# Reading a minibinder interface with an AsnC/Lrp ligand-binding domain

The starting design is a 93-residue minibinder that lays its first strand alongside a strand of its target, a transcription regulator AsnC/Lrp ligand binding domain-containing protein. All structures and binding effects here are computed, and only experiments could confirm them.

Target: MVLQRRRRTLIKVYVLVVAEPGSDKKVAQALREMPEVTNVHEVMGPYDVVVEFQVETMQEVPPILTERIRTVDGIESTTSLVTLPD

Starting design: RPSRIIFRFVILSLGNGKTYTIASPEDALRQARRLARELRRRGMSRRDAERFVRRVEARIEALGGRPTYDEALTFLFFALADPEVGEALARPQ

Binder residues 7 to 13 pair with the target's Thr78, Ser80 and Val82 through backbone hydrogen bonds. Beside them, the binder's third helix rests against a helical stretch of the target, from Met58 to Arg70, and its fourth helix reaches target Leu84. Every edit is made in the binder, and each trial is compared with the parent sequence, the best design up to that point.

1. Q: In the third helix, Leu73 rests on target Pro62, while Phe77 sits against target Met58, Val61, Pro62 and Val82. Should Leu73→Trp/Phe77→Ile be considered a gain-of-binding variant? A: No, it is predicted to lose binding heavily, and no reliable arrangement of the complex emerges. Tryptophan may crowd the proline, or isoleucine may leave the hydrophobic patch underfilled.

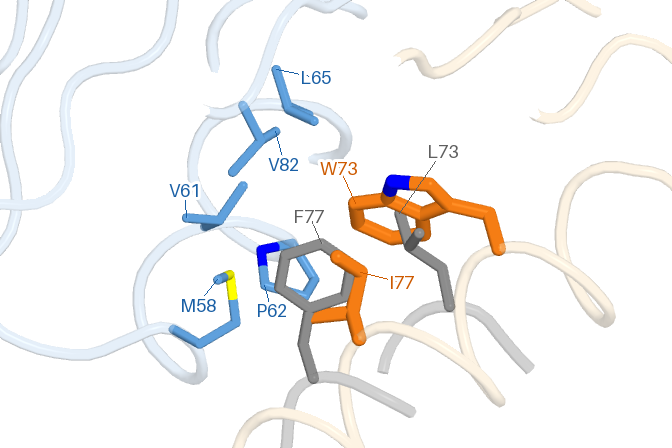
Leu73→Trp/Phe77→Ile, with old side chains in gray, new ones in orange, and target Met58, Val61, Pro62, Leu65 and Val82 in blue. The close-ups each come from a single predicted structure, whose polar contacts are dashed; the description keeps to bonds found in a majority of the models.

2. Q: On the strand, Phe7 makes a backbone hydrogen bond to target Thr78, and Arg8 lies against the similarly charged target Arg70. Is Phe7→Ala/Arg8→Val an improvement over the parent sequence? A: No, the prediction is a long step backward, with the binder's placement left uncertain. Any relief of charge repulsion may be outweighed by losing two large side chains.

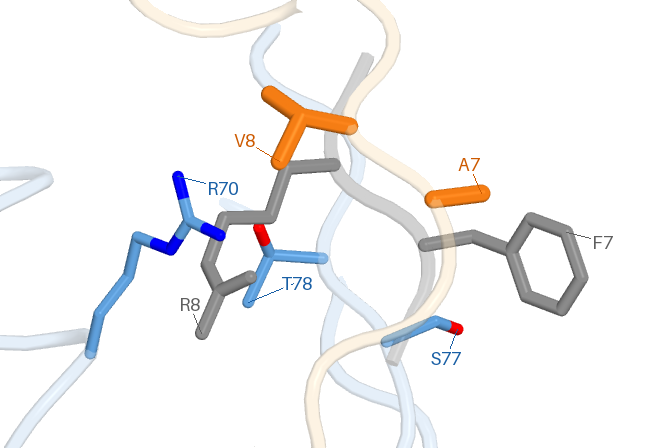
Phe7→Ala/Arg8→Val beside target Arg70, Ser77 and Thr78.

3. Q: In the third helix, Thr74 grazes target Pro62 and Leu80 leans on target Met58. Does Thr74→Met/Leu80→Arg compromise binding? A: Yes, modelled binding is severely compromised. There are no trustworthy new contacts to inspect, but a charged arginine is plausibly a poor substitute for leucine against a nonpolar methionine. Added bulk at position 74 could also contribute.

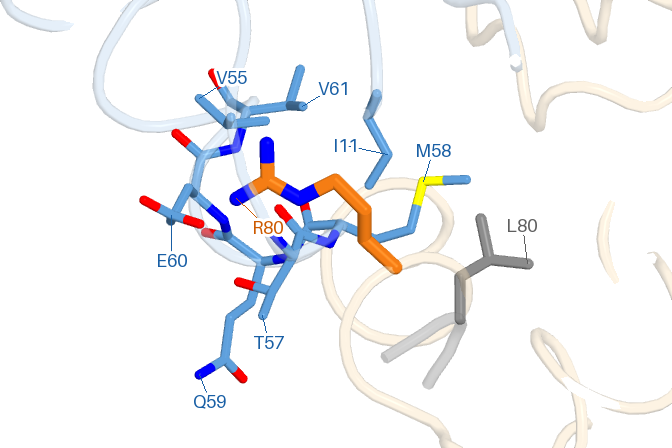
Leu80→Arg, overlaid on the parent's pose near target Met58, Gln59 and Val61.

4. Q: Phe7 pairs with target Thr78, and Phe77 covers the patch around target Val61. Does Phe7→Thr/Phe77→His do anything to binding at all? A: Yes, it is expected to weaken it greatly, leaving no well-defined complex. Histidine keeps a ring but is smaller and more polar, which probably suits this oily patch badly, although the strand edit may share the blame.

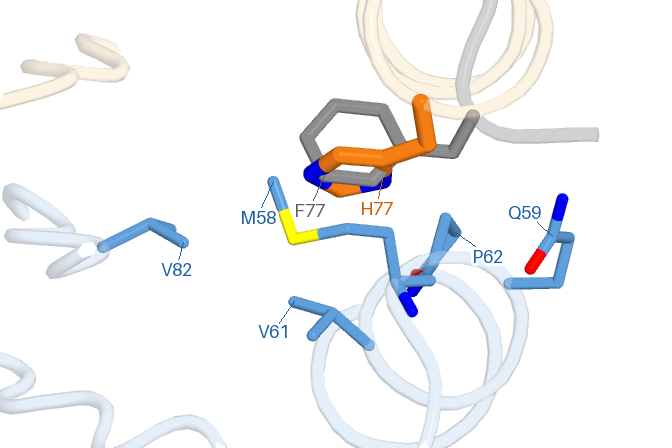
Phe77→His among target Met58, Val61, Pro62 and Val82.

5. Q: Arg8 lies against target Arg70, and Leu12 rests on target Val82. Does Arg8→Phe/Leu12→Arg count as a gain-of-binding variant? A: No, computed binding falls sharply, and the binder cannot be placed with confidence. Phenylalanine could in principle stack against arginine, but bringing a charge up to the target's valine may cost more than that returns.

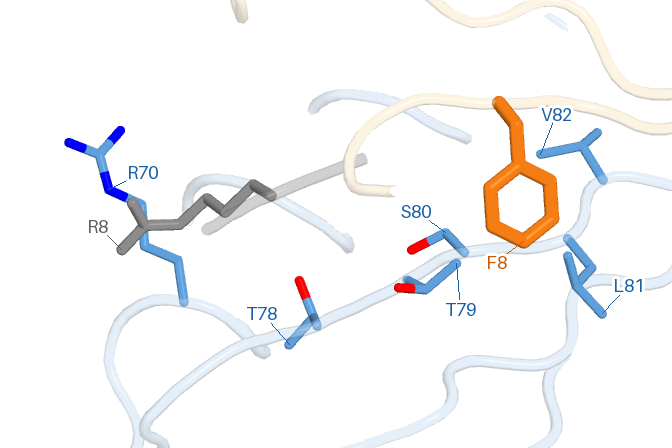
Arg8→Phe, superimposed on the parent's pose with target Arg70 and Thr78 through Val82.

6. Q: Take again Phe7, bonded to target Thr78, and Phe77, which spans target Met58 and Val82. Does Phe7→Thr/Phe77→Val improve on the parent sequence? A: No, it is predicted to be far worse, with no dependable docking. Valine is nonpolar yet fares badly, as isoleucine and histidine do. This suggests that position 77 needs size as well as hydrophobicity, though none of these trials changes it alone.

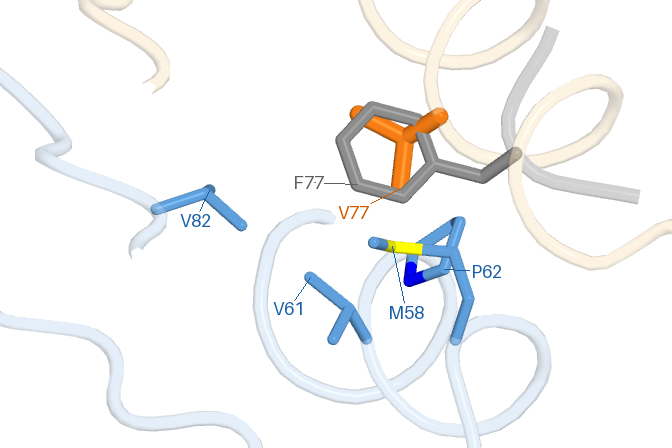
Phe77→Val facing target Met58, Val61, Pro62 and Val82.

7. Q: Ile5, in the loop before the strand, brushes target Glu76, and Val10 lightly meets target Leu65, Ser80 and Val82. Is binding compromised by Ile5→Met/Val10→Glu? A: Yes, badly so in the prediction, which leaves the binding geometry unresolved. Even a light contact can lie in sheltered, largely nonpolar surroundings, where glutamate would likely shed water without finding a compensating charge.

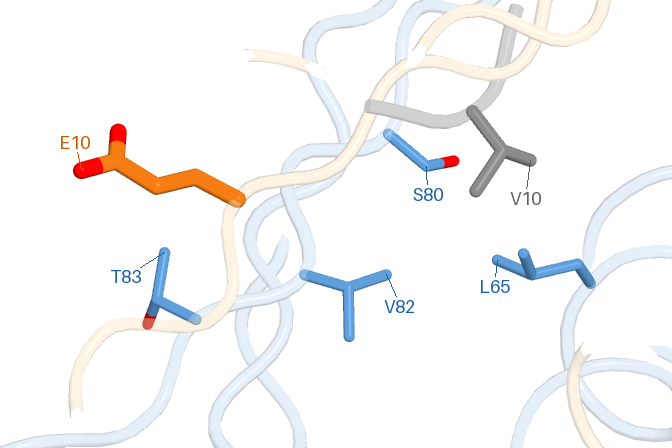
Val10→Glu, laid over the parent's pose near target Leu65, Ser80 and Val82.

8. Q: Arg8 sits close to target Arg70, while the binder's Asp70 forms a salt bridge with that same arginine and touches target Thr66. Does Arg8→Glu/Asp70→Leu have any effect on binding? A: Yes, predicted binding is much weaker, and no convincing pose remains. Reversing the charge at position 8 looks attractive, but it may not make up for removing the existing salt bridge.

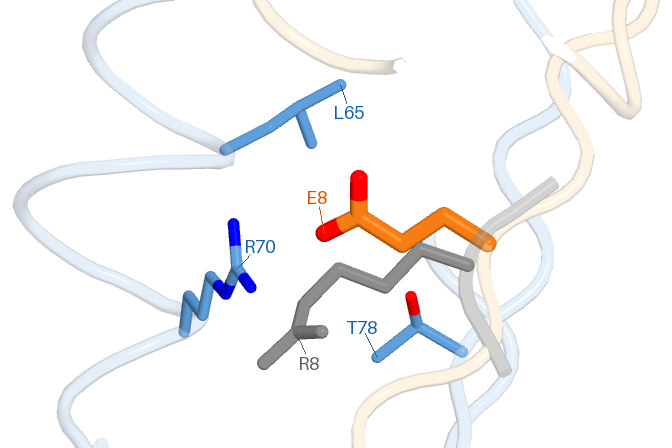
Arg8→Glu with target Leu65, Arg70 and Thr78.

9. Q: In the opening loop, Ser3 has no lasting target contact, and Ile6 skims target Ile75, Glu76 and Ser77. Should Ser3→Trp/Ile6→Arg be considered a gain-of-binding variant? A: Yes, it is predicted to gain binding, and it becomes the parent sequence. Arg6 makes a backbone hydrogen bond with target Thr78, while Trp3 finds no steady partner. Arginine may suit the polar surface near target Glu76 and help the strands pair, but no salt bridge appears and neither edit is tested alone.

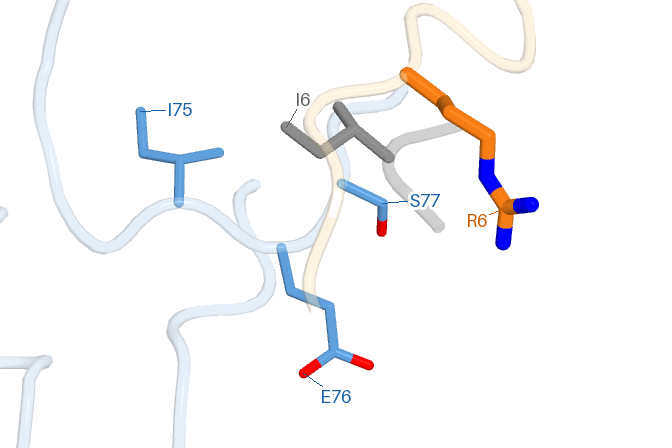
Ile6→Arg alongside target Ile75, Glu76 and Ser77.

10. Q: Ile11 pairs with the backbone of target Ser80 and Val82 and touches target Leu81, while Leu12 rests on target Val82. Is Ile11→Leu/Leu12→Arg an improvement over the new parent sequence? A: No, it is a large computed step backward, without a reliable bound structure. Leucine favors strands less than isoleucine does. Both variants carrying Arg12 also fare poorly, hinting that charge is unwelcome there.

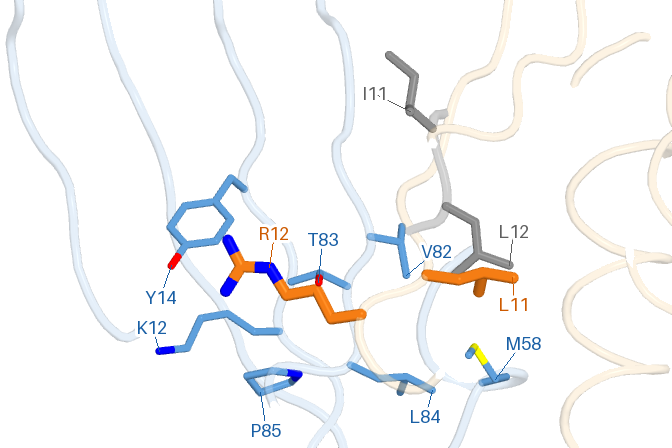
Ile11→Leu/Leu12→Arg, overlaid on the parent's pose near target Met58, Val82, Thr83 and Leu84.

11. Q: Ile5 just reaches target Glu76, and Leu12 sits against target Val82. Does Ile5→Trp/Leu12→Ile compromise binding? A: Yes, expected binding suffers greatly. Trp5 holds no steady contact, Ile12 only grazes the valine, and the binder shifts. Arg6 and Arg8 lose backbone bonds to target Thr78, Phe7 leaves target Arg70, and Arg8 comes near that like charge. Isoleucine branches closer to the backbone than leucine and may fit less well, though the bulky tryptophan could also drive the shift.

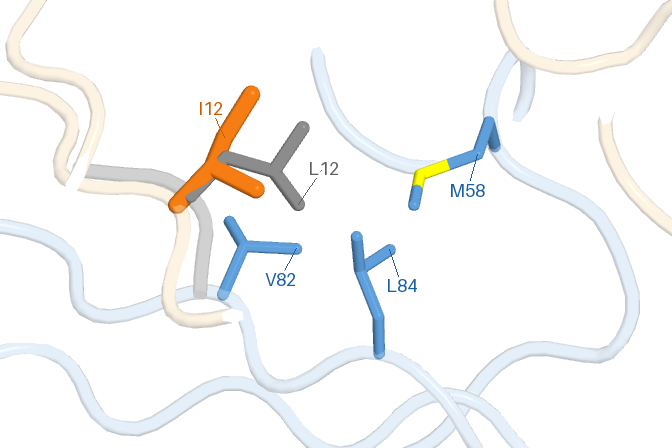
Leu12→Ile near target Met58, Val82 and Leu84.

12. Q: Leu14 on the strand and Leu89 in the fourth helix both press on target Leu84. Does Leu14→Phe/Leu89→Tyr change binding at all? A: Yes, modelled binding drops steeply, and the binder's position becomes uncertain. Two rigid aromatic rings may be too bulky to share the space around the target's leucine.

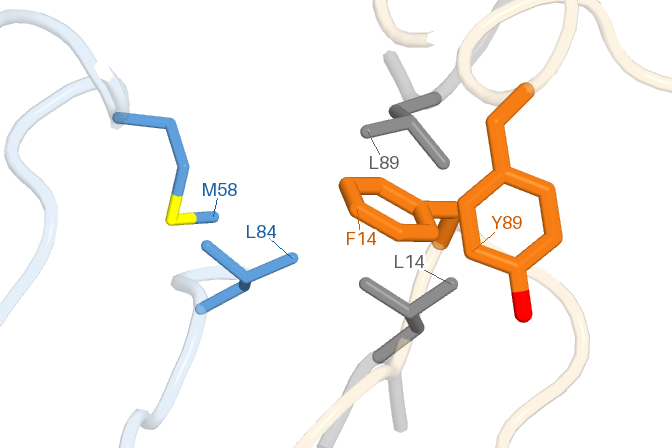
Leu14→Phe/Leu89→Tyr around target Met58 and Leu84.

13. Q: In the parent sequence, Phe7 now nestles among target Leu65, Thr66, Arg70 and Thr78, and Ala81 in the third helix meets target Gln59. Is Phe7→Leu/Ala81→Tyr a gain-of-binding variant? A: No, a major loss is predicted, with no credible pose to examine. Leucine may fill the ring's space incompletely, and tyrosine may not fit where alanine allows a close approach.

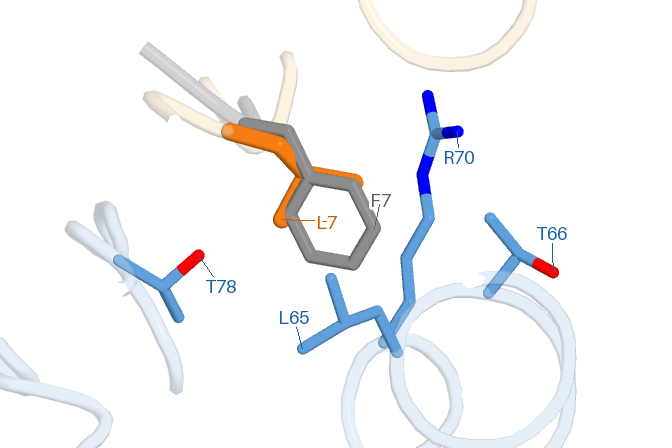
Phe7→Leu among target Leu65, Thr66, Arg70 and Thr78.

14. Q: Ser13 makes a backbone hydrogen bond to target Val82, and Gly86 in the fourth helix has no stable target contact. Does Ser13→Val/Gly86→Met improve on the parent sequence? A: Yes, it is a predicted improvement, and both edits are carried forward. Val13 keeps that bond, adds one to target Leu84 and rests on target Thr83, while Met86 reaches target Met58 and Leu84. The binder shifts, and Arg8 gives up its backbone bond to target Thr78. Valine's preference for strands and methionine's flexible nonpolar reach could each help.

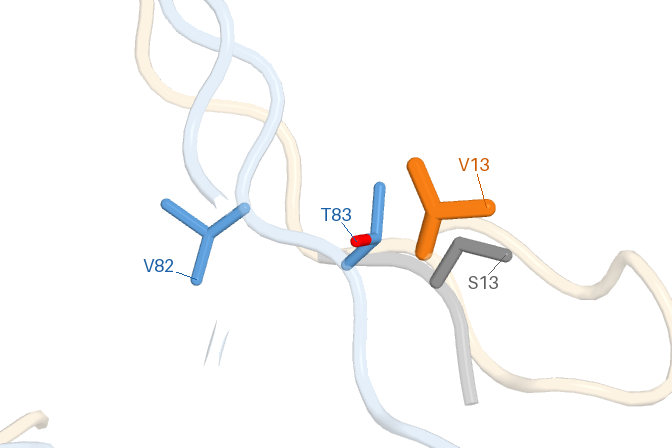
Ser13→Val beside target Val82 and Thr83.

15. Q: Trp3 has no consistent partner, while Phe9 lies on target Thr79 and pairs with the backbone of target Ser80. Does Trp3→Ser/Phe9→Arg compromise binding? A: It doesn't; it strengthens predicted binding and gives the next parent sequence. Arg9 keeps those contacts and adds hydrogen bonds to target Thr79 and the backbone of target Thr78. The restored Ser3 touches target Arg70 and bonds to its backbone. Nearby, Ile5 settles on target Ile75 and Ser77, and Arg6 pairs with target Glu76. Arginine probably suits threonine by offering both a carbon chain and polar groups, and the smaller serine may let the loop approach.

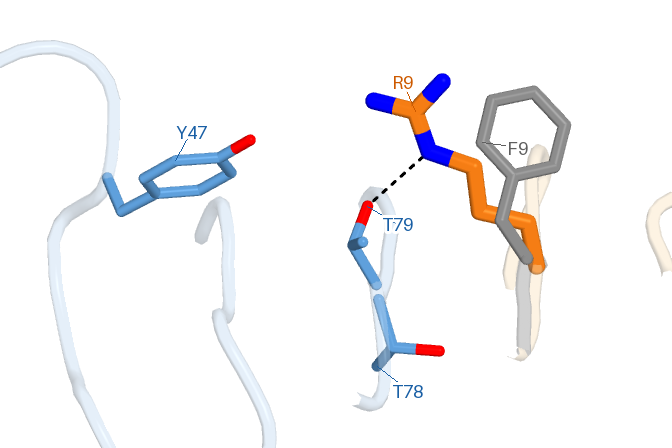
Phe9→Arg with target Tyr47, Thr78 and Thr79.

16. Q: Pro2 rests on target Arg70, and Val10 makes glancing contact with target Leu65, Ser80 and Val82. Does Pro2→Gln/Val10→Tyr do anything to binding? A: Yes, it is computed to weaken it substantially. Tyr10 presses on target Leu65 and Ser80, but Gln2 has no steady contact and Ser3 loses its bond to target Arg70. Proline's rigidity may help hold the loop in place, or tyrosine may be too large for its site.

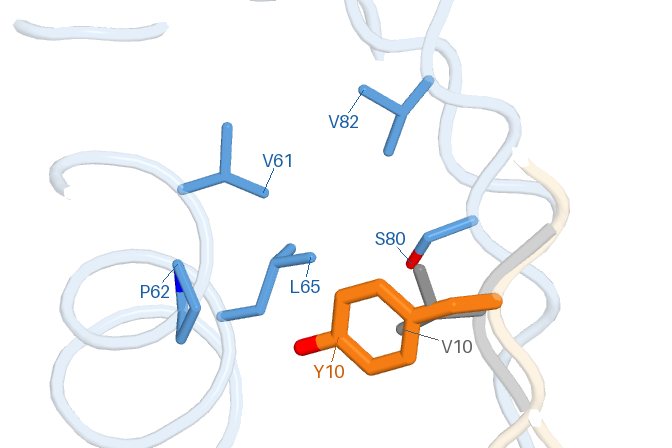
Val10→Tyr among target Val61, Pro62, Leu65, Ser80 and Val82.

The best design overall comes from trial 15 and is predicted to bind far better than the start. It carries Ile6→Arg/Phe9→Arg/Ser13→Val/Gly86→Met, with position 3 back to serine.

Final design: RPSRIRFRRVILVLGNGKTYTIASPEDALRQARRLARELRRRGMSRRDAERFVRRVEARIEALGGRPTYDEALTFLFFALADPEVMEALARPQ

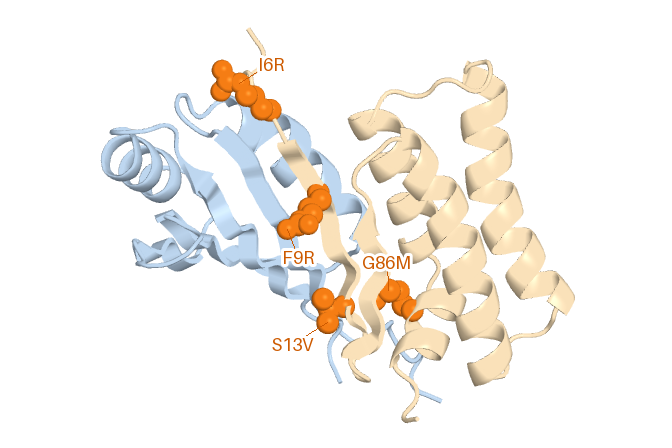
The final complex, with the target in pale blue, the binder in pale orange and the side chains that differ from the start as orange spheres.

Against this target, the predictions favor a binder that pairs its backbone along the target from Glu76 to Leu84. The preferred design has arginine at binder positions 6 and 9 beside polar target residues, phenylalanine at 7, and moderately sized nonpolar side chains from 10 to 14. A compact Pro2 and Ser3 lie against target Arg70, which also forms a salt bridge with the binder's Asp70.

On the helices, the predictions favor hydrophobic cover for target Met58, Val61, Pro62, Val82 and Leu84, supplied by the binder's Phe77, Met86 and leucines at 73, 80 and 89. They disfavor variants that put charge at binder positions 10, 12 or 80, shrink Phe7 or Phe77, remove the salt bridge, or add large rings at 10, 14, 73, 81 or 89. Because every trial combines two edits, each of these single-position preferences remains an inference.